The target is phosphopantothenate--cysteine ligase 2 from Oryza sativa subsp. japonica.

Target sequence: MAADPTTGGGEAESFFRAAPPLRDQDRVAGDLADFVARHSGSGGGGRLAGVVCVTSGGTTVPLEQRCVRYIDNFSSGQRGAASTEYFLKAGYAVIFIYRRGSKQPYCRFLPEDSFLDLFELGEESDIQVPESHAAVVKTAIRNYRKAIDEGLLLKLPFTTIFEYLQLLQMVGTAMNCLGRQGMFYLAAAVSDFYVPWESMAKHKIESASGPLNMQLNQVPKMLFILRKQWAPSAFCVSFKLETDPDILLQKAEAALRKYGMNVVVANELANYKDVVVMVTSNGRTTVRRPSKEDDVEEQLIDLLVEMHSEHIMQLNQDVHKLT

Starting nanobody, numbered sequentially along the chain: EVQLVESGGGVVQPGGSLRLSCAASGFTFNHYALYWYRQAAGIERELIASIFRIKTTQYVDSVKGRFTISRDNSENTMYLQMNSLRAEDTGLYYCATAFMKEYKFEDVWGQGTLVTVSS

Predicted structure:
Amino acid sequence: MAADPTTGGGEAESFFRAAPPLRDQDRVAGDLADFVARHSGSGGGGRLAGVVCVTSGGTTVPLEQRCVRYIDNFSSGQRGAASTEYFLKAGYAVIFIYRRGSKQPYCRFLPEDSFLDLFELGEESDIQVPESHAAVVKTAIRNYRKAIDEGLLLKLPFTTIFEYLQLLQMVGTAMNCLGRQGMFYLAAAVSDFYVPWESMAKHKIESASGPLNMQLNQVPKMLFILRKQWAPSAFCVSFKLETDPDILLQKAEAALRKYGMNVVVANELANYKDVVVMVTSNGRTTVRRPSKEDDVEEQLIDLLVEMHSEHIMQLNQDVHKLT
Amino acid sequence: EVQLVESGGGVVQPGGSLRLSCAASGFTFNHYALYWYRQAAGIERELIASIFRIKTTQYVDSVKGRFTISRDNSENTMYLQMNSLRAEDTGLYYCATAFMKEYKFEDVWGQGTLVTVSS
């Protein structure tokens, strides 16, 4: 029997029904609708290479409704932030769904714990950037302002698994109208389990009763729903991370077939900044950065853009439209 | 229930003008961008004008300079002023929005209003 896809609609509906409402959902919906409409091309053959949704960082699972404590599925967001920069350089509009506090496009070089080292006070208390950082900071500001002012970058923050999946559904359904011009680049570290919001303790859980026992529900497989229902024509890229290289490529190939992905990017935990393997129906392509000063994402995004361009053009090759 | 109702279509000579209206109900009008689409016979619907929540606008090249989209948030109404009409402007005109419910975007369309430009 072929591997059953996960049942999508019922489990997903139960998850969203049980989730708290997304804060600012009307403003988020308006910003998203405006962004997608602005980039829906009726005749923009050379103006935009595509629209990509990049997910970045890791989700949390709250343990309490007034959450002080949570389970974190950590990711720094380096892959998503760097990839967003290269997608923008390639002429894409980017919807960046990101974990609050994770790495941001154009800001990856900034010192996290020593942010004030980027500044000094000059004469008459003028704020200045030391010469050692000036060129890098100027380039970052210029690139960021261009992306924002030209309406090419929309940033949508999340913290919890609930917020993440609510945003993904909104973006997935909003991007459906883009057809083959849409891409999903799903680099976020997404939790596999969650505590249903209505089952959650309203306030801090007391420790006086001994060991804490918790029942976690499985997060629905939203990748399958995105691929089959929300945006079936989009070019979909997912990621697979493993510690065992012998199993990694087998699992990546299985995921490719099970979810109908266009590309599964295989990573080893030990060297994910240096090398990745792109797994497609046509085989495997190894991508290595030339040096430690380079981003592996540069060549990865170049190849994905080329594959996506071919994906867009396949509609024009339908045999039944012969003259 | 979310509804969009177009009006103002009719028959006009080349070079003439028409003003289309789109009355909206069942949602918070000022939270959504609004669109005009046009459908000529035998052709798929074409997006021709957009007005965003902050009243910025976007037009397809074929209507730029001749058509003006506007909105009146107090009356929940969007307008399309069409000047210097040409025969190729003939078609069925729809207003639309991308409405979000339960974290899903769905297109909402009016029934259309017919514009005929003929001498």
């Amino acid at each position: 029997m072929a591997a059953d896809p996960t049942t999508g609609g019922g489990e997903a509906e139960s998850f969203f029904r049980a989730a708290p409402p997304l804060r600012d959902q009307d403003r988020v919906a308006g910003d998203l609708a405006d962004f997608v409409a602005r980039h829906s091309g009726s005749g923009g053959g050379g103006r935009l290479a595509g629209v990509v949704c990049v997910t970045s960082g890791g989700t949390t699972v709250p343990l309490e409704q007034r959450c002080v404590r949570y389970i974190d599925n950590f990711s720094s967001g380096q892959r998503g932030a760097a990839s967003t920069e290269y997608f923008l350089k390639a002429g894409y509009a980017v919807i960046f769904i990101y974990r609050r506090g994770s790495k941001q496009p154009y800001c990856r070089f900034l010192p996290e714990d020593s942010f004030l080292d980027l500044f000094e006070l000059g004469e008459e208390s003028d704020i200045q950037v030391p010469e050692s950082h000036a060129a890098v900071v100027k380039t970052a500001i210029r690139n960021y302002r261009k992306a924002i002012d030209e309406g090419l970058l929309l940033k949508l923050p999340f913290t919890t698994i609930f917020e993440y999946l609510q945003l993904l559904q909104m973006v997935g359904t909003a991007m459906n109208c883009l057809g083959r011009q849409g891409m999903f680049y799903l680099a976020a570290a997404v939790s596999d389990f969650y505590v249903p919001w209505e089952s959650m303790a309203k306030h801090k859980i007391e420790s006086a009763s001994g060991p804490l026992n918790m029942q976690l529900n499985q997060v629905p497989k939203m990748l399958f729903i995105l691929r089959k229902q929300w945006a079936p024509s989009a070019f979909c890229v997912s990621f697979k991370l493993e510690t065992d290289p012998d199993i990694l490529l087998q699992k990546a190939e299985a995921a490719l077939r099970k979810y109908g992905m266009n590309v599964v990017v295989a990573n080893e935990l030990a060297n994910y900044k240096d090398v990745v393997v792109m797994v497609t129906s046509n085989g495997r392509t190894t991508v290595r950065r030339p040096s430690k000063e380079d981003d592996v994402e540069e060549q990865l995004i170049d190849l994905l853009v080329e594959m996506h361009s071919e994906h867009i053009m396949q509609l024009n090759q339908d045999v039944h439209k012969l003259t | 229930e979310v509804q969009l109702v177009e009006s103002g279509g009719g028959v006009v000579q080349p070079g003439g003008s028409l003003r289309l209206s789109c009355a909206a109900s069942g949602f918070t009008f000022n939270h959504y961008a609004l669109y005009w689409y046009r459908q000529a016979a035998g052709i798929e619907r074409e997006l021709i004008a957009s007005i965003f929540r902050i009243k910025t606008t976007q037009y397809v090249d074929s209507v730029k300079g001749r058509f003006t989209i506007s909105r009146d948030n107090s009356e929940n109404t969007m307008y399309l002023q069409m000047n210097s009409l040409r025969a190729e402007d003939t078609g069925l005109y729809y207003c639309a929005t991308a409405f979000m419910k339960e974290y899903k975007f769905e297109d909402v369309w009016g029934q259309g209003t017919l514009v005929t430009v003929s001498s």

All structures and outcomes here are computed predictions about the interface, and none has been checked by experiment.

## Step 1: Tyrosine in CDR3

The binder mutation Met100→Tyr ranks far worse than the starting design. Met100 rests against target Ala29, whereas the variant has no reliable predicted placement. Tyrosine replaces a flexible, nonpolar chain with a rigid ring and a hydroxyl, but the contacts do not reveal why this matters.

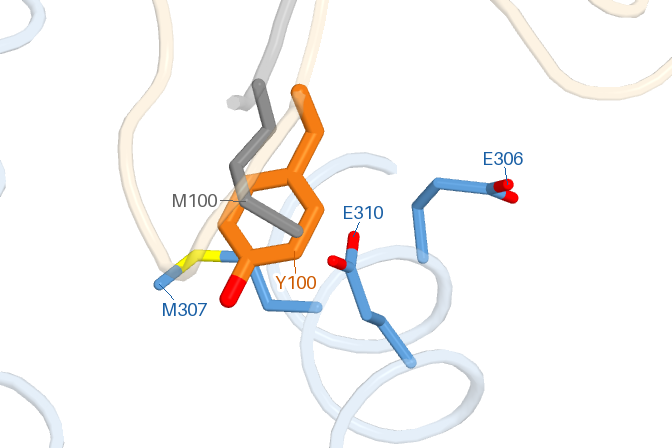
Met100→Tyr near target Glu306, Met307 and Glu310, with the old binder overlaid on the new pose, the old side chain gray, the new one orange and target residues blue. In every panel, a dashed line is a polar contact in that particular model; the text counts only contacts that most of the models share.

## Step 2: Lysine in CDR1

With Ala33→Lys, predicted affinity decreases sharply. The binder's alanine only grazes target Asp34, and the mutant cannot be placed with confidence. Although lysine could in principle pair with aspartate, its long, charged chain may fit poorly here.

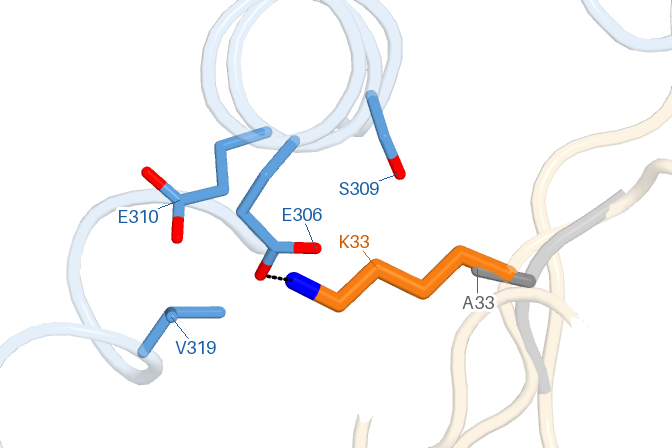
Ala33→Lys, overlaid on the new pose near target Glu306, Ser309 and Glu310.

## Step 3: Leucine in CDR1

Ala33→Leu leaves the ranking essentially unchanged and is not kept. Leucine reaches further than alanine, lying against target Ala33, Asp34 and Ala37. The cost of accommodating it may cancel the added packing.

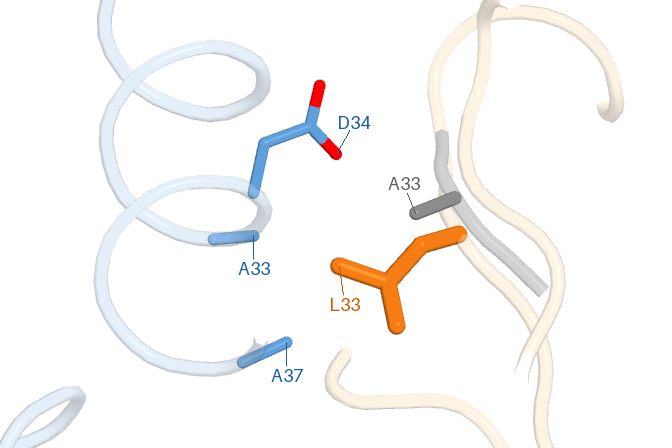
Binder Ala33→Leu beside target Ala33, Asp34 and Ala37.

## Step 4: Valine in CDR1

Ala33→Val outperforms the starting design in silico and becomes the parent sequence, on which further mutations are made. A glancing contact turns into packing against target Asp34 and Ala37. Compact, branched valine probably fills the space beside this helix more neatly than leucine.

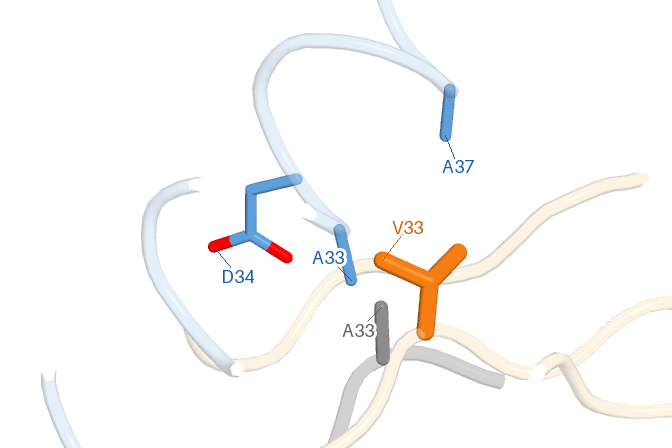
Binder Ala33→Val beside target Ala33, Asp34 and Ala37.

## Step 5: Two aromatic positions

The predicted effect of Tyr35→Met + Phe52→Lys is strongly negative. In the parent sequence, Tyr35 of CDR1 touches target Ala37, and Phe52 of CDR2 covers target Asp34, Ala37 and Arg38. No dependable pose remains. Losing the rings or bringing a positive charge near Arg38 could each be responsible.

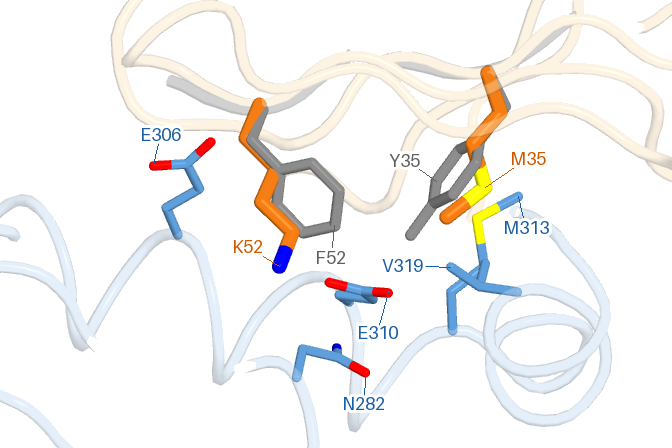
Tyr35→Met + Phe52→Lys, overlaid on the new pose near target Asn282, Glu306 and Glu310.

## Step 6: All three loops

Val33→Lys + Phe52→Asn + Arg53→Leu + Tyr103→Leu ranks far worse, and its placement is uncertain. The mutations remove the side chains packed around target Ala37, the salt bridges from binder Arg53 to target Asp31 and Asp34, and the hydrogen bonds from binder Tyr103 to target Gln25 and Gln166. Lys33 is damaging alone in step 2, so little can be concluded about the others.

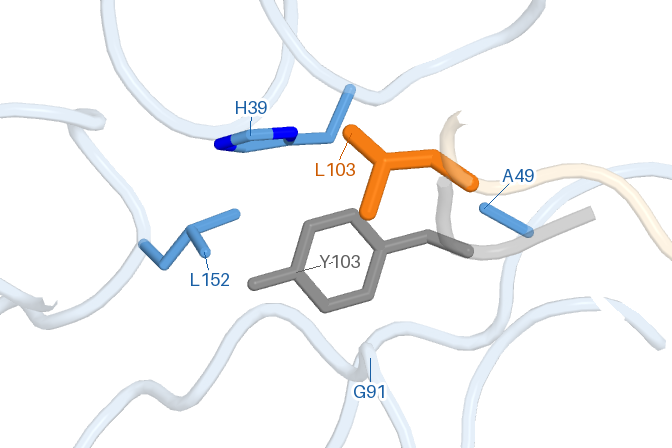
Tyr103→Leu, overlaid on the new pose near target His39, Ala49 and Leu152.

## Step 7: Three CDR3 side chains

Predicted affinity decreases steeply with Met100→Leu + Tyr103→Gly + Phe105→Ser. All three original residues meet target Met170, and Phe105 also sits among target Ala29, Leu32, Ala33, Thr173 and Ala174. Glycine and serine offer little to cover this largely nonpolar patch, which may explain why no convincing complex emerges.

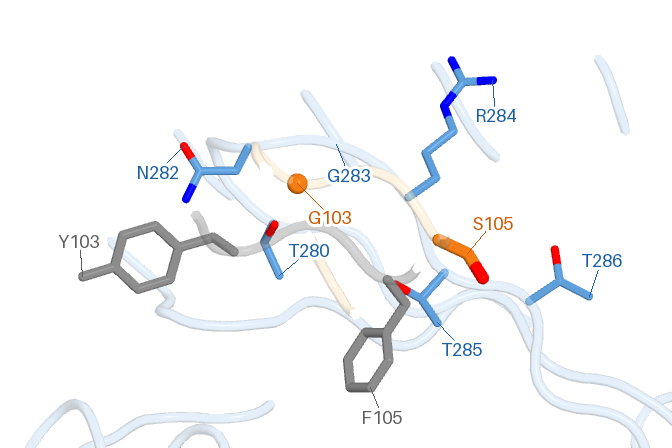
Tyr103→Gly + Phe105→Ser, overlaid on the new pose near target Thr280, Asn282 and Arg284.

## Step 8: Positions 31, 58, 98 and 99

His31→Arg + Gln58→Lys + Ala98→Pro + Phe99→Tyr ranks slightly better, and all four mutations carry forward. The old residues make little or no contact. In CDR1, Arg31 now forms a salt bridge with target Asp31 and lies against Gly30 and the like-charged Arg27. In CDR2, Lys58 hydrogen-bonds to the target backbone at Arg38 and Ser40. In CDR3, Pro98 meets target Ala33, while Tyr99 brushes Asp26.

Elsewhere, binder Thr28 and Tyr32 gain hydrogen bonds to target Asp26. However, binder Tyr35 leaves target Ala37, and Arg53 loses its packing on target Gly30 and its salt bridge to Asp34. These trades may explain the small margin, and no single mutation can take the credit.

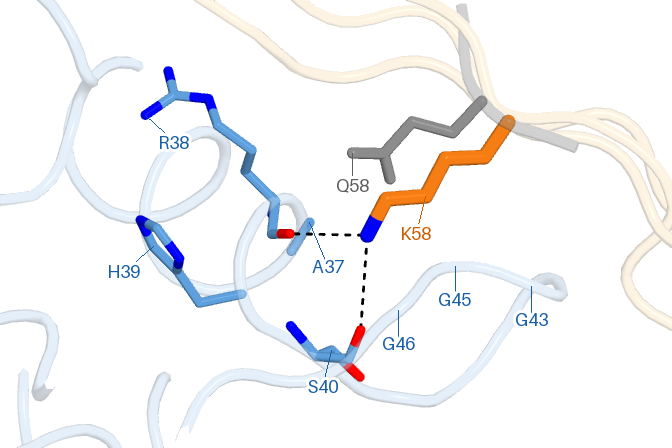
Gln58→Lys beside target Arg38, Ser40 and Gly43.

## Step 9: Leucine with three reversions

Val33→Leu + Lys58→Gln + Pro98→Ala + Tyr99→Phe greatly underperforms the parent sequence in silico. It gives up the lysine that bonds to the target backbone and the proline against target Ala33, and has no trustworthy pose. Those contacts do not fully explain the drop: the variant differs from that of step 3 only by Arg31, suggesting that a residue's effect depends on its neighbours.

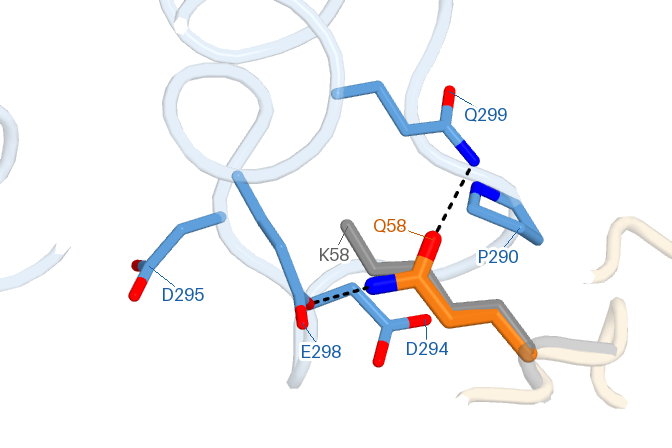
Lys58→Gln, overlaid on the new pose near target Asp294, Asp295 and Glu298.

## Step 10: Tryptophan with two reversions

For Lys58→Trp + Pro98→Ala + Tyr99→Phe, the predicted effect is strongly negative. The binder's position becomes uncertain even with Val33 retained. Tryptophan may be unable to reproduce lysine's bonds to the target backbone at Arg38 and Ser40, and losing proline may loosen CDR3, but these effects cannot be separated.

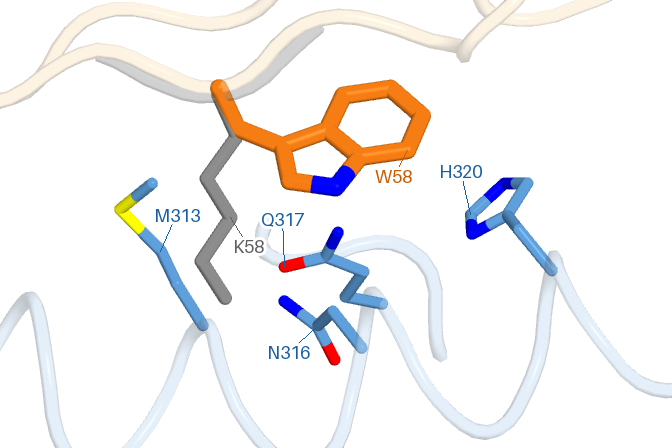
Lys58→Trp, overlaid on the new pose near target Met313, Asn316 and His320.

## Step 11: Two basic residues

Predicted affinity increases with Arg53→His + Lys104→Gln, giving a new parent sequence. In CDR2, His53 keeps arginine's packing and backbone hydrogen bond to target Asp34, dropping both the salt bridge to Asp31 and the like-charge approach to Arg38. In CDR3, Lys104 lies against target Gln169 and Thr173, whereas Gln104 only skims Thr173.

Binder Val33 gains a backbone hydrogen bond to target Asp34, while Leu47 loses contact with target Gly43, and Tyr103 with target Leu22 and Gln25. Relief of charge repulsion may outweigh these losses, though neither mutation is tested alone.

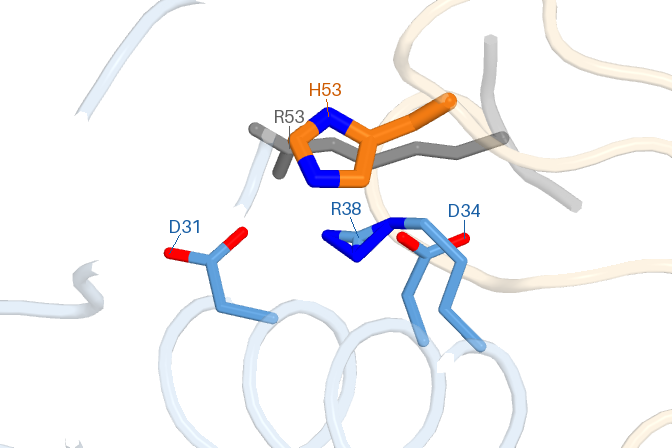
Arg53→His beside target Asp31, Asp34 and Arg38.

## Step 12: Tryptophan in CDR3

Met100→Trp ranks better and joins the parent sequence. Where methionine touches target Ala29 and Met170, tryptophan also reaches Gln25, Gln169 and Thr173. Binder Phe105 picks up target Met170, while Tyr103 moves from Met170 to target Phe16 and loses a backbone hydrogen bond to Thr173.

The broad indole ring probably helps by spanning both helical segments. Bulk alone therefore cannot account for tyrosine's result in step 1; ring chemistry or the changed surrounding sequence may make the difference.

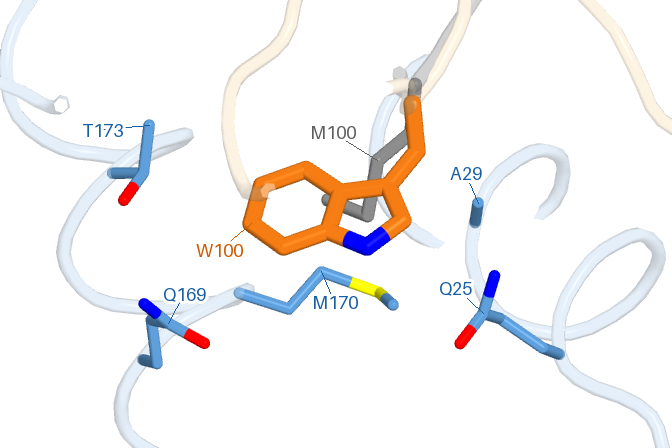
Met100→Trp among target Gln25, Ala29, Gln169, Met170 and Thr173.

## Step 13: Three aromatic positions

Tyr59→Thr + Tyr103→Asp + Phe105→Met underperforms by a wide margin in silico, with no reliable placement. Tyr59 of CDR2 has only marginal contact with target Gly43. The CDR3 mutations seem likelier causes, since Tyr103 leans on target Phe16 and Gln169, and Phe105 covers the nonpolar patch around target Leu32. Aspartate is costly to bury, and methionine lacks a flat packing face.

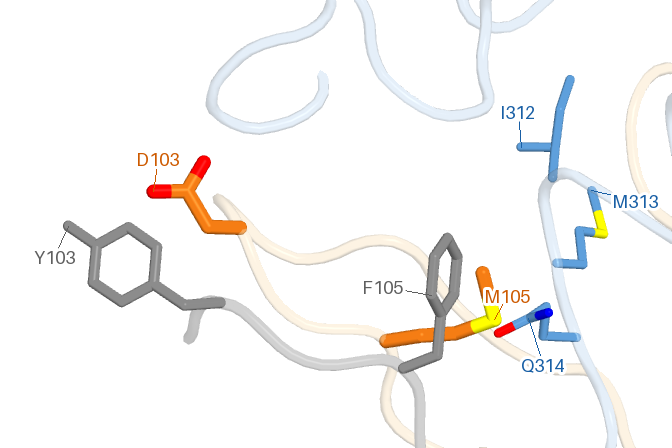
Tyr103→Asp + Phe105→Met, overlaid on the new pose near target Ile312, Met313 and Gln314.

## Step 14: Positions 32, 52 and 59

Tyr32→His + Phe52→Tyr + Tyr59→Glu ranks worse than the parent sequence. Tyr32 of CDR1 hydrogen-bonds to the side chain and backbone of target Asp26 and packs along Asp26, Ala29 and Gly30; the shorter histidine retains only Gly30. Tyr52 preserves the ring's packing and adds a hydrogen bond to the backbone of target Gly43. Glu59 makes no lasting contact, and binder Lys58 loses its bond to target Arg38. The lost Asp26 bonds are a plausible cause, though not an isolated one.

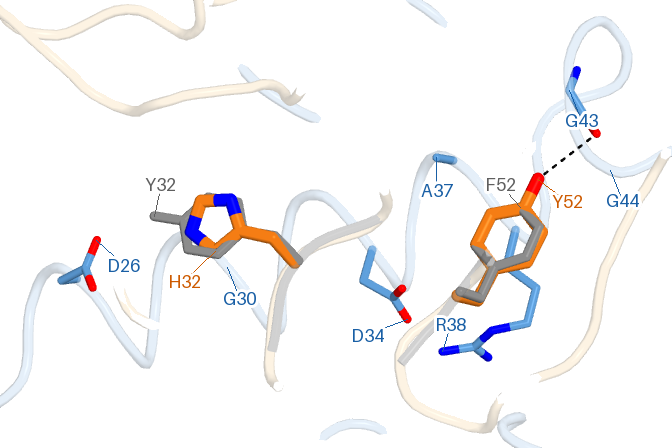
Tyr32→His + Phe52→Tyr beside target Asp26, Gly30, Asp34, Arg38 and Gly43.

## Step 15: Glutamate in CDR2

Phe52→Glu causes a large decrease in predicted affinity. Glutamate forms a salt bridge with target Arg38, but gives up the ring's contact with Ala37 and sits near the negatively charged Asp34. Binder Thr28 also loses its hydrogen bonds to target Asp26. Repulsion and lost contacts apparently outweigh both the salt bridge and new packing by binder Arg31, Val33 and Tyr35.

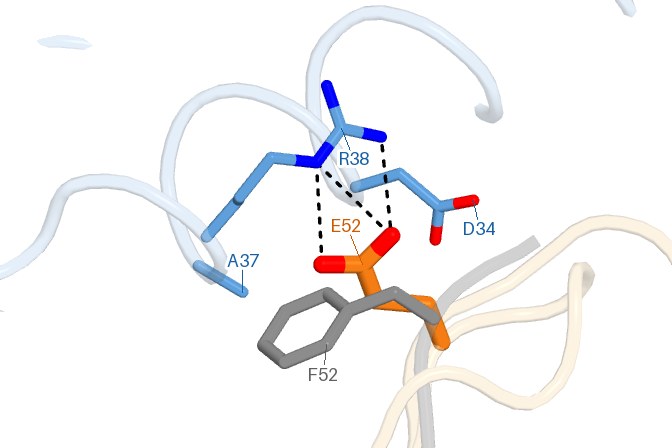
Phe52→Glu beside target Asp34, Ala37 and Arg38.

## What the predictions favor

The best design is that of step 12, which ranks far better than the start and has a confidently predicted interface. It carries His31→Arg + Ala33→Val + Arg53→His + Gln58→Lys + Ala98→Pro + Phe99→Tyr + Met100→Trp + Lys104→Gln.

Final sequence: EVQLVESGGGVVQPGGSLRLSCAASGFTFNRYVLYWYRQAAGIERELIASIFHIKTTKYVDSVKGRFTISRDNSENTMYLQMNSLRAEDTGLYYCATPYWKEYQFEDVWGQGTLVTVSS

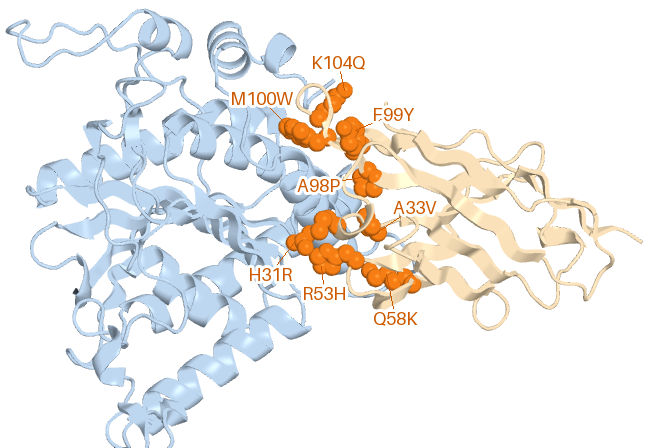
The whole final complex, with the target pale blue, the binder pale orange and side chains that differ from the start as orange spheres.

The predictions favor an aromatic CDR3 over the surface around target Ala29 and Met170. Trp100 spans the two helical segments, Phe105 covers the nonpolar patch, and Tyr103 reaches target Phe16, although the last two are only ever mutated in combinations. Beside target Asp34 and Ala37, single mutations support a compact nonpolar residue at binder position 33, preferably valine, and phenylalanine over an acid at 52.

Around this packing, the favored design supplies polar partners: Thr28 and Tyr32 for target Asp26, Arg31 for target Asp31, and Lys58 for the backbone of target Arg38. Support for these, and for binder His53, Pro98 and Gln104, comes only from modelled contacts and grouped mutations.

The predictions argue against lysine at binder position 33, tyrosine at 100 in the starting sequence, and stripping several aromatic rings from the interface. They also suggest caution with charge at 52 and 53, where target Asp34 and Arg38 lie so close together that a side chain attracted to one can be repelled by the other.